A nanobody against a bacterial DUF4864 domain-containing protein

A cysteine lay in the middle of this site, on a strand whose backbone was available for hydrogen bonding, with helices to one side and more strands to the other. The target was a bacterial DUF4864 domain-containing protein, and the binder was a nanobody, numbered here sequentially along its chain. All structures and binding effects were computational predictions, not experimental measurements.

Target sequence: MNITNSDAIAIRYVIERQLEAFQRDDTLGAFAFASPGIQTQFRTAENFMEMVRVSYPAVYRPRSVLFQNIINIHGKITQPVLLLGPDGVPVKALYVMERQPDITWKINGCVLLPVEAEFN

Starting nanobody: EVQLLESGGGLVQPGGSLRLSCAASGRTISNYEMGWFRQAPGKGREFVATIGGGGYPTYYGDSVKGRFTISRDNSKNTAYLQMNSLRAEDTAVYYCAATRKSLLFMHEEEWFDYWGQGTQVTVSS

Here is the predicted structure of the unmutated complex.
Amino acid sequence: MNITNSDAIAIRYVIERQLEAFQRDDTLGAFAFASPGIQTQFRTAENFMEMVRVSYPAVYRPRSVLFQNIINIHGKITQPVLLLGPDGVPVKALYVMERQPDITWKINGCVLLPVEAEFN
Amino acid sequence: EVQLLESGGGLVQPGGSLRLSCAASGRTISNYEMGWFRQAPGKGREFVATIGGGGYPTYYGDSVKGRFTISRDNSKNTAYLQMNSLRAEDTAVYYCAATRKSLLFMHEEEWFDYWGQGTQVTVSS
């Protein structure tokens, strides 16, 4: 995985700003950090915000946010973030990041996994 | 622990319709994202559609958008794919897939944990 420290800082900034935009109900601001593919899929910022509000409450209103180290999953630059949802249930969010032609970063997807105690 | 069984495939003329079903057993699927993928001869597995646990959100591959509709009936533990305006290029084995992960715009087969054995759809005049 060939990302720089400045890439890691930029990726974290993008995710933090989108989470803050959700907190403020800044519909256009939150949508602006989504990749062109996501923007095309949802067509409007309002549709995107409604989907996040209804389907992803831990992203919409996290009680806490903890960044982990960037990883590569299936060839994709991925930023894991631990979120505590508004119901108090923790989830692991895998933010799949997309580098843009102008070298900036956009969020190109998110996978939410349950956080489970590990036993063998 | 989730077992998936597709049905409803068959031979159909161009322009026709089919409805595929994916019956789940072993667990209720209300907390699962469900999807359909297809594999044409000599090609890799292609994303067709996904649907969230509550029936929302839905996503479609570009080649099927406007013609196919994914749905689910959690009381019957079943997901469906309504395929309209079928074309020869829709000929493939169709696979049902499931995951407990919540997927935002992530449509790659690697994110799905459970798979059916597939059902053949053939569109031929």
């Amino acid at each position: 995985m060939n990302i720089t420290n400045s890439d890691a800082i930029a990726i974290r900034y993008v995710i933090e700003r989108q989470l803050e935009a959700f907190q403020r109900d800044d519909t256009l601001g939150a949508f602006a950090f989504a990749s062109p593919g996501i923007q095309t899929q949802f067509r409007t910022a309002e549709n995107f915000m409604e989907m996040v509000r209804v389907s992803y409450p831990a992203v919409y209103r996290p009680r806490s946010v903890l960044f982990q180290n960037i990883i590569n999953i299936h060839g994709k630059i991925t930023q894991p973030v631990l979120l505590l949802g508004p119901d108090g249930v923790p989830v692991k969010a895998l933010y799949v990041m997309e580098r843009q032609p102008d070298i900036t970063w956009k969020i190109n997807g998110c996978v939410l996994l349950p956080v489970e105690a590990e036993f063998n | 622990e989730v077992q998936l069984l597709e049905s409803g495939g068959g031979l159909v003329q161009p322009g026709g319709s089919l409805r595929l079903s994916c019956a789940a057993s072993g667990r209720t699927i209300s907390n699962y994202e469900m999807g359909w993928f297809r594999q044409a001869p000599g090609k890799g597995r292609e994303f067709v559609a996904t649907i969230g646990g509550g029936g929302y959100p839905t996503y479609y591959g570009d080649s099927v958008k406007g013609r196919f509709t994914i749905s689910r009936d959690n009381s019957k533990n079943t997901a469906y794919l309504q395929m309209n305006s079928l074309r020869a290029e829709d000929t493939a084995v169709y696979y049902c897939a499931a995951t407990r992960k919540s997927l935002l715009f992530m449509h790659e087969e690697e994110w799905f944990d459970y798979w059916g054995q597939g059902t053949q759809v053939t569109v031929s005049s």

In the starting model, Ser102 and Leu104 of the binder's CDR3 loop made backbone hydrogen bonds to target Leu112 and Cys110, respectively. The binder's CDR2 loop rested against the helices. Both chains had a tyrosine at position 56. Each design was compared with the baseline, the best sequence up to that point.

Thr58His, in CDR2, lowered predicted affinity. The threonine had only grazed target Gln41, whereas the histidine lay against target Tyr56 and hydrogen-bonded to it. However, binder Pro57 lost target Met51, and binder Phe105 moved from target Gly37 and Gln41 toward Phe42, Phe48 and Met51. The new bond apparently did not make up for this rearrangement.

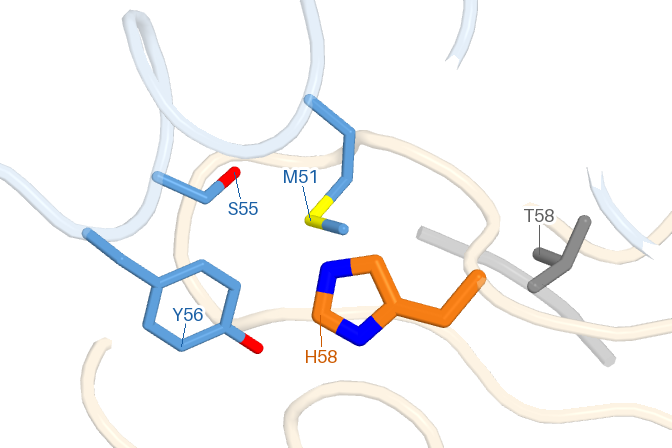
Thr58His is shown near target Met51, Ser55 and Tyr56, with the old side chain gray, the new one orange and target residues blue. Dashes in these pictures mark polar contacts in a single prediction; the text goes by what most predictions agree on, which may be fewer bonds.

Phe105Pro, in CDR3, underperformed badly in silico. The phenylalanine had covered target Gly37, Ile38 and Gln41, where glycine's lack of a side chain leaves room for a ring. The proline variant could not be placed reliably. Proline removes both the aromatic surface and a backbone NH, and it constrains the loop, so any of these could have mattered.

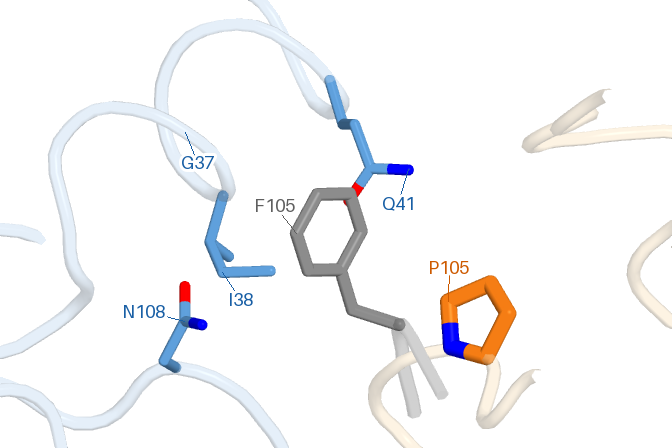
Phe105Pro is shown with target Gly37, Ile38, Gln41 and Asn108.

With Tyr56Val in the binder's CDR2, predicted affinity was lower. The tyrosine had leaned on target Met51 and Val54, while valine made no lasting contact. Binder Pro57 lost target Met51, binder Tyr59 lost target Gln41, and binder Phe105 again shifted away from target Gly37. Valine was probably too short to reach this hydrophobic patch.

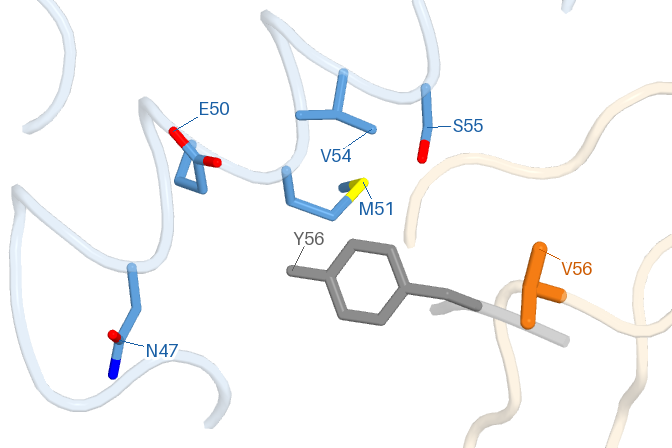
Binder Tyr56Val is shown with target Asn47, Glu50, Met51, Val54 and Ser55.

Glu108Tyr, in CDR3, gave a much lower predicted affinity. The glutamate had formed a salt bridge with target Lys76, and with tyrosine the model found no trustworthy arrangement of the complex. Losing the charge was a likely cause, although the ring's bulk may also have contributed.

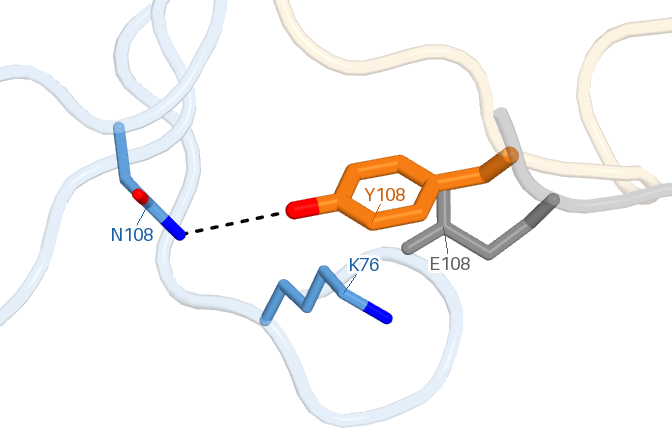
Glu108Tyr is shown with target Lys76 and Asn108.

Gly52Ala, in CDR2, outperformed the baseline in silico and was carried forward. Neither residue touched the target consistently, but binder Tyr56 gained a backbone hydrogen bond to target Ser55, and binder Pro57 gained contact with target Tyr56. Alanine allows fewer backbone conformations than glycine and may have settled the loop into a shape that suited the target.

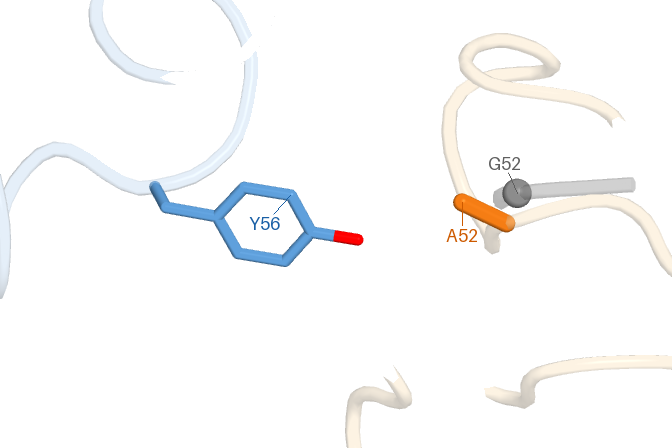
Gly52Ala is shown with target Tyr56.

Met106Val, in CDR3, raised predicted affinity and joined Ala52 in the baseline. Methionine had reached target Val96, Gly109 and Val111. Valine gave up Val96 but kept the others, and neighbouring binder Phe105 picked up target Asn108. A compact, beta-branched residue may have fitted against the strand better than a long, flexible one.

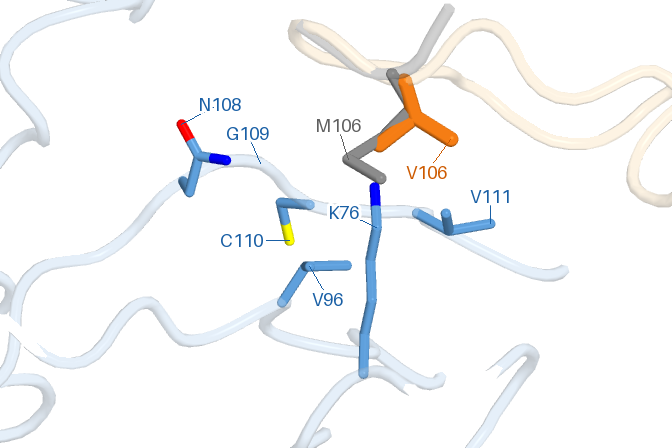
Met106Val is shown with target Lys76, Val96, Asn108, Gly109, Cys110 and Val111.

Predicted affinity was far lower with Tyr59Arg, in CDR2. The tyrosine had rested against target Gln41 and Phe42, which arginine only brushed. Binder Tyr56 lost target Met51 and its bond to Ser55, while binder Phe105 slid away from target Gly37. A flexible, charged chain seemed a poor substitute for a ring on this surface.

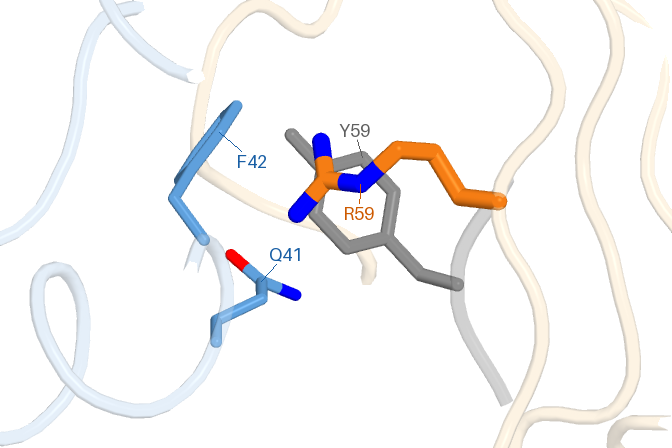
Tyr59Arg is shown with target Gln41 and Phe42.

Arg100Trp, in CDR3, left predicted affinity essentially unchanged, and the baseline kept its arginine. That residue had formed a salt bridge with target Glu116, whereas tryptophan lay against target Leu113 and Pro114. Hydrophobic contact appeared to replace the charge pair at about equal value.

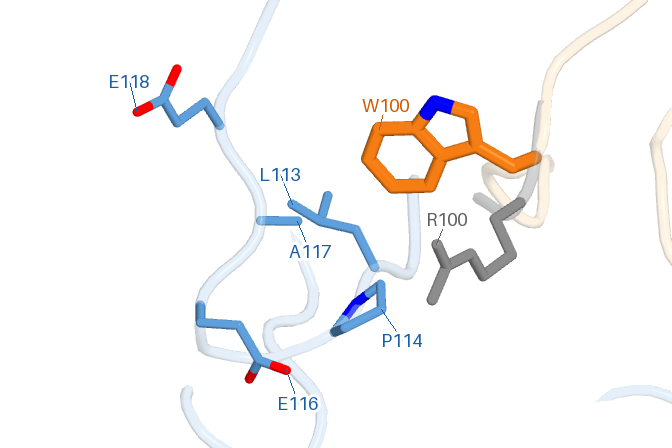
Arg100Trp is shown with target Leu113, Pro114, Glu116, Ala117 and Glu118.

Tyr59Met underperformed by a wide margin in silico. Methionine still touched target Gln41 and Phe42, as tyrosine had, but binder Phe105 left target Gly37, Gln41 and Asn108 for Phe42, Phe48 and Met51. Hydrophobic contact alone was apparently not enough, and the tyrosine's shape may have helped hold Phe105 in place.

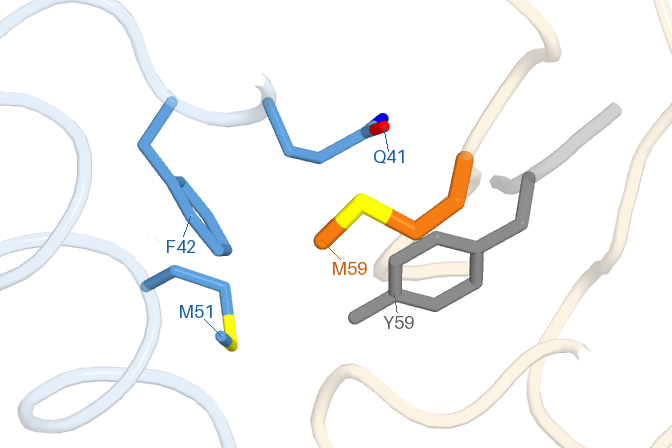
Tyr59Met is shown with target Gln41, Phe42 and Met51.

For Tyr59Asn, predicted affinity was much lower. Asparagine traded the ring's packing against target Gln41 and Phe42 for a hydrogen bond to Gln41. Binder Pro57 gained target Ser55, but binder Tyr56 lost target Met51 and its Ser55 bond, and binder Phe105 was displaced again. Charged, hydrophobic and small polar replacements had all done poorly, which suggested that this position needed the tyrosine's broad, rigid side chain.

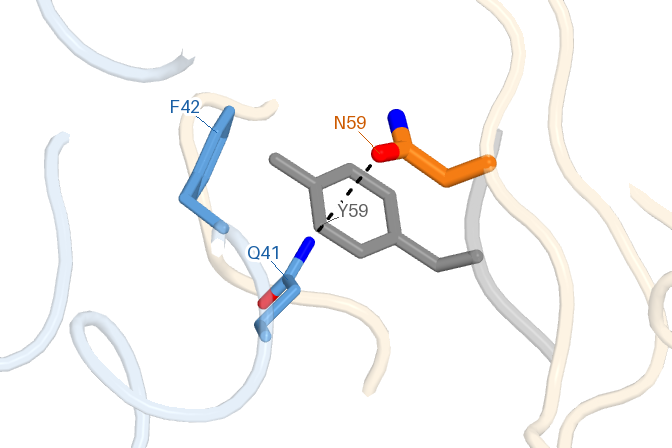
Tyr59Asn is shown with target Gln41 and Phe42.

Pro57Leu, in CDR2, strongly underperformed the baseline in silico. Proline had nestled against target Phe42, Met51 and Tyr56. Leucine is also nonpolar, yet it yielded no dependable model of the complex, so no new contacts could be read. Proline's compactness or its restraint on the backbone may have been what counted.

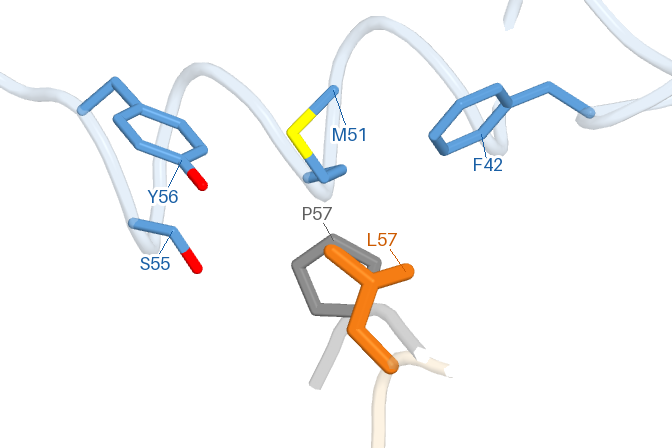
Pro57Leu is shown with target Phe42, Met51, Ser55 and Tyr56.

Ser102Tyr, in CDR3, brought a far lower predicted affinity. Like serine, tyrosine touched target Leu112 and made the backbone hydrogen bond to it, and it also reached target Tyr56. The contacts did not explain the loss, though a large ring might have strained the fit beside the strand.

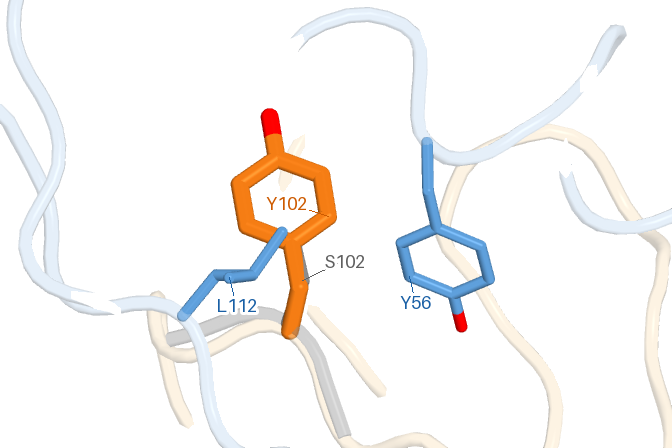
Ser102Tyr is shown with target Tyr56 and Leu112.

With Pro57Arg, the design underperformed severely in silico. Arginine lost proline's contact with target Phe42 and only skimmed target Met51 and Tyr56. Binder Tyr56 also lost target Met51 and the Ser55 bond, and binder Phe105 left target Gly37. As with leucine, a longer side chain on a freer backbone may have unsettled CDR2.

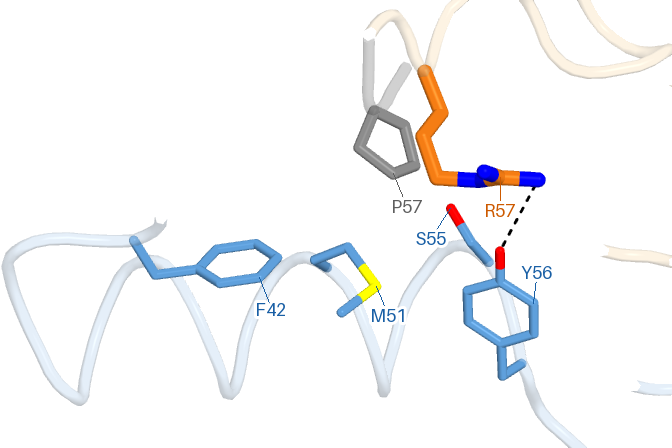
Pro57Arg is shown with target Phe42, Met51, Ser55 and Tyr56.

Pro57Glu lowered predicted affinity sharply. Glutamate touched and hydrogen-bonded to target Ser55 instead of occupying proline's hydrophobic niche. Binder Tyr56 and Phe105 suffered the same losses as with arginine. Since leucine and both charges had fared poorly, the likeliest common cause was the loss of proline's shape and rigidity.

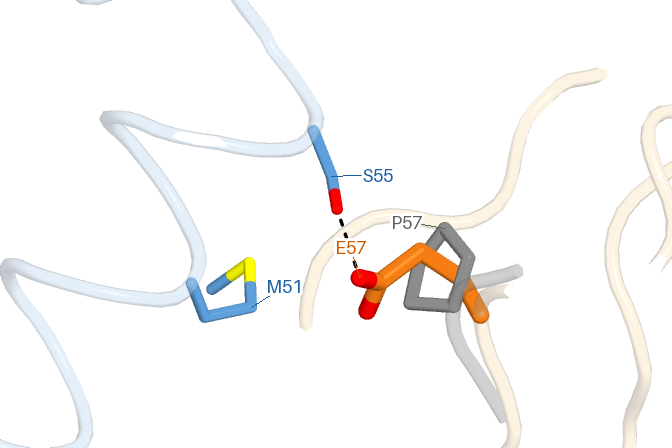
Pro57Glu is shown with target Met51 and Ser55, with the old binder superimposed on the new pose.

Predicted affinity was higher with Leu104Ile, in CDR3, and the edit entered the baseline. Both residues touched target Tyr56 and Cys110 and made the backbone hydrogen bond to Cys110, but isoleucine exchanged target Met51 for Leu112. Beta-branched residues favor an extended backbone, which may have suited pairing with the target strand.

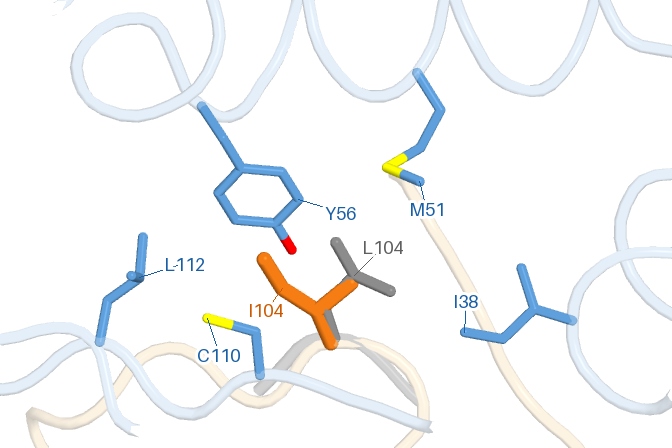
Leu104Ile is shown with target Ile38, Met51, Tyr56, Cys110 and Leu112.

The best design overall combined Gly52Ala, Met106Val and Leu104Ile. It far outperformed the starting nanobody in silico, and its interface was modelled with confidence.

Final nanobody: EVQLLESGGGLVQPGGSLRLSCAASGRTISNYEMGWFRQAPGKGREFVATIAGGGYPTYYGDSVKGRFTISRDNSKNTAYLQMNSLRAEDTAVYYCAATRKSLIFVHEEEWFDYWGQGTQVTVSS

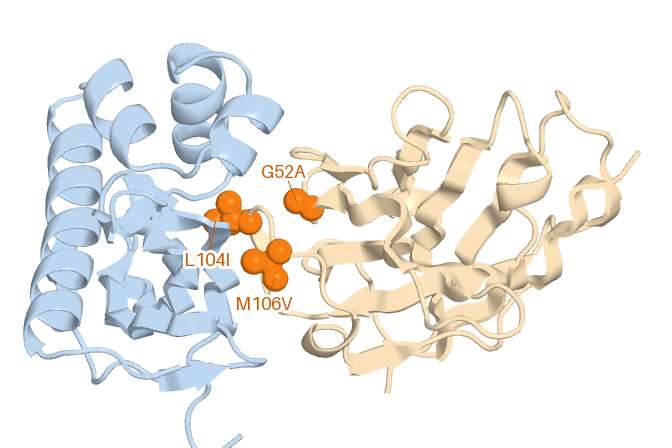
The final complex is shown with the target pale blue, the binder pale orange and the side chains that differ from the start as orange spheres.

Against this target, the predictions favored a CDR3 that paired its backbone with target Cys110 and Leu112, with a small serine at binder position 102 and beta-branched hydrophobic residues at 104 and 106. They also favored binder Phe105 over target Gly37 and Ile38, and an acidic residue at binder position 108 facing target Lys76. Position 100 accepted either arginine or tryptophan. Binder Lys101, Leu103, Glu110 and Trp111 also contacted the target but were never varied.

In CDR2, the predictions favored alanine at binder position 52, tyrosine at 56 against target Met51, proline at 57, threonine at 58 and tyrosine at 59 against target Gln41 and Phe42. They argued against replacing those rings, even in exchange for a new hydrogen bond, and against adding bulk at binder position 102 or proline at 105. The recurring warning sign was binder Phe105 drifting from target Gly37 toward Phe42 and Phe48, which accompanied lower predicted affinity every time it appeared.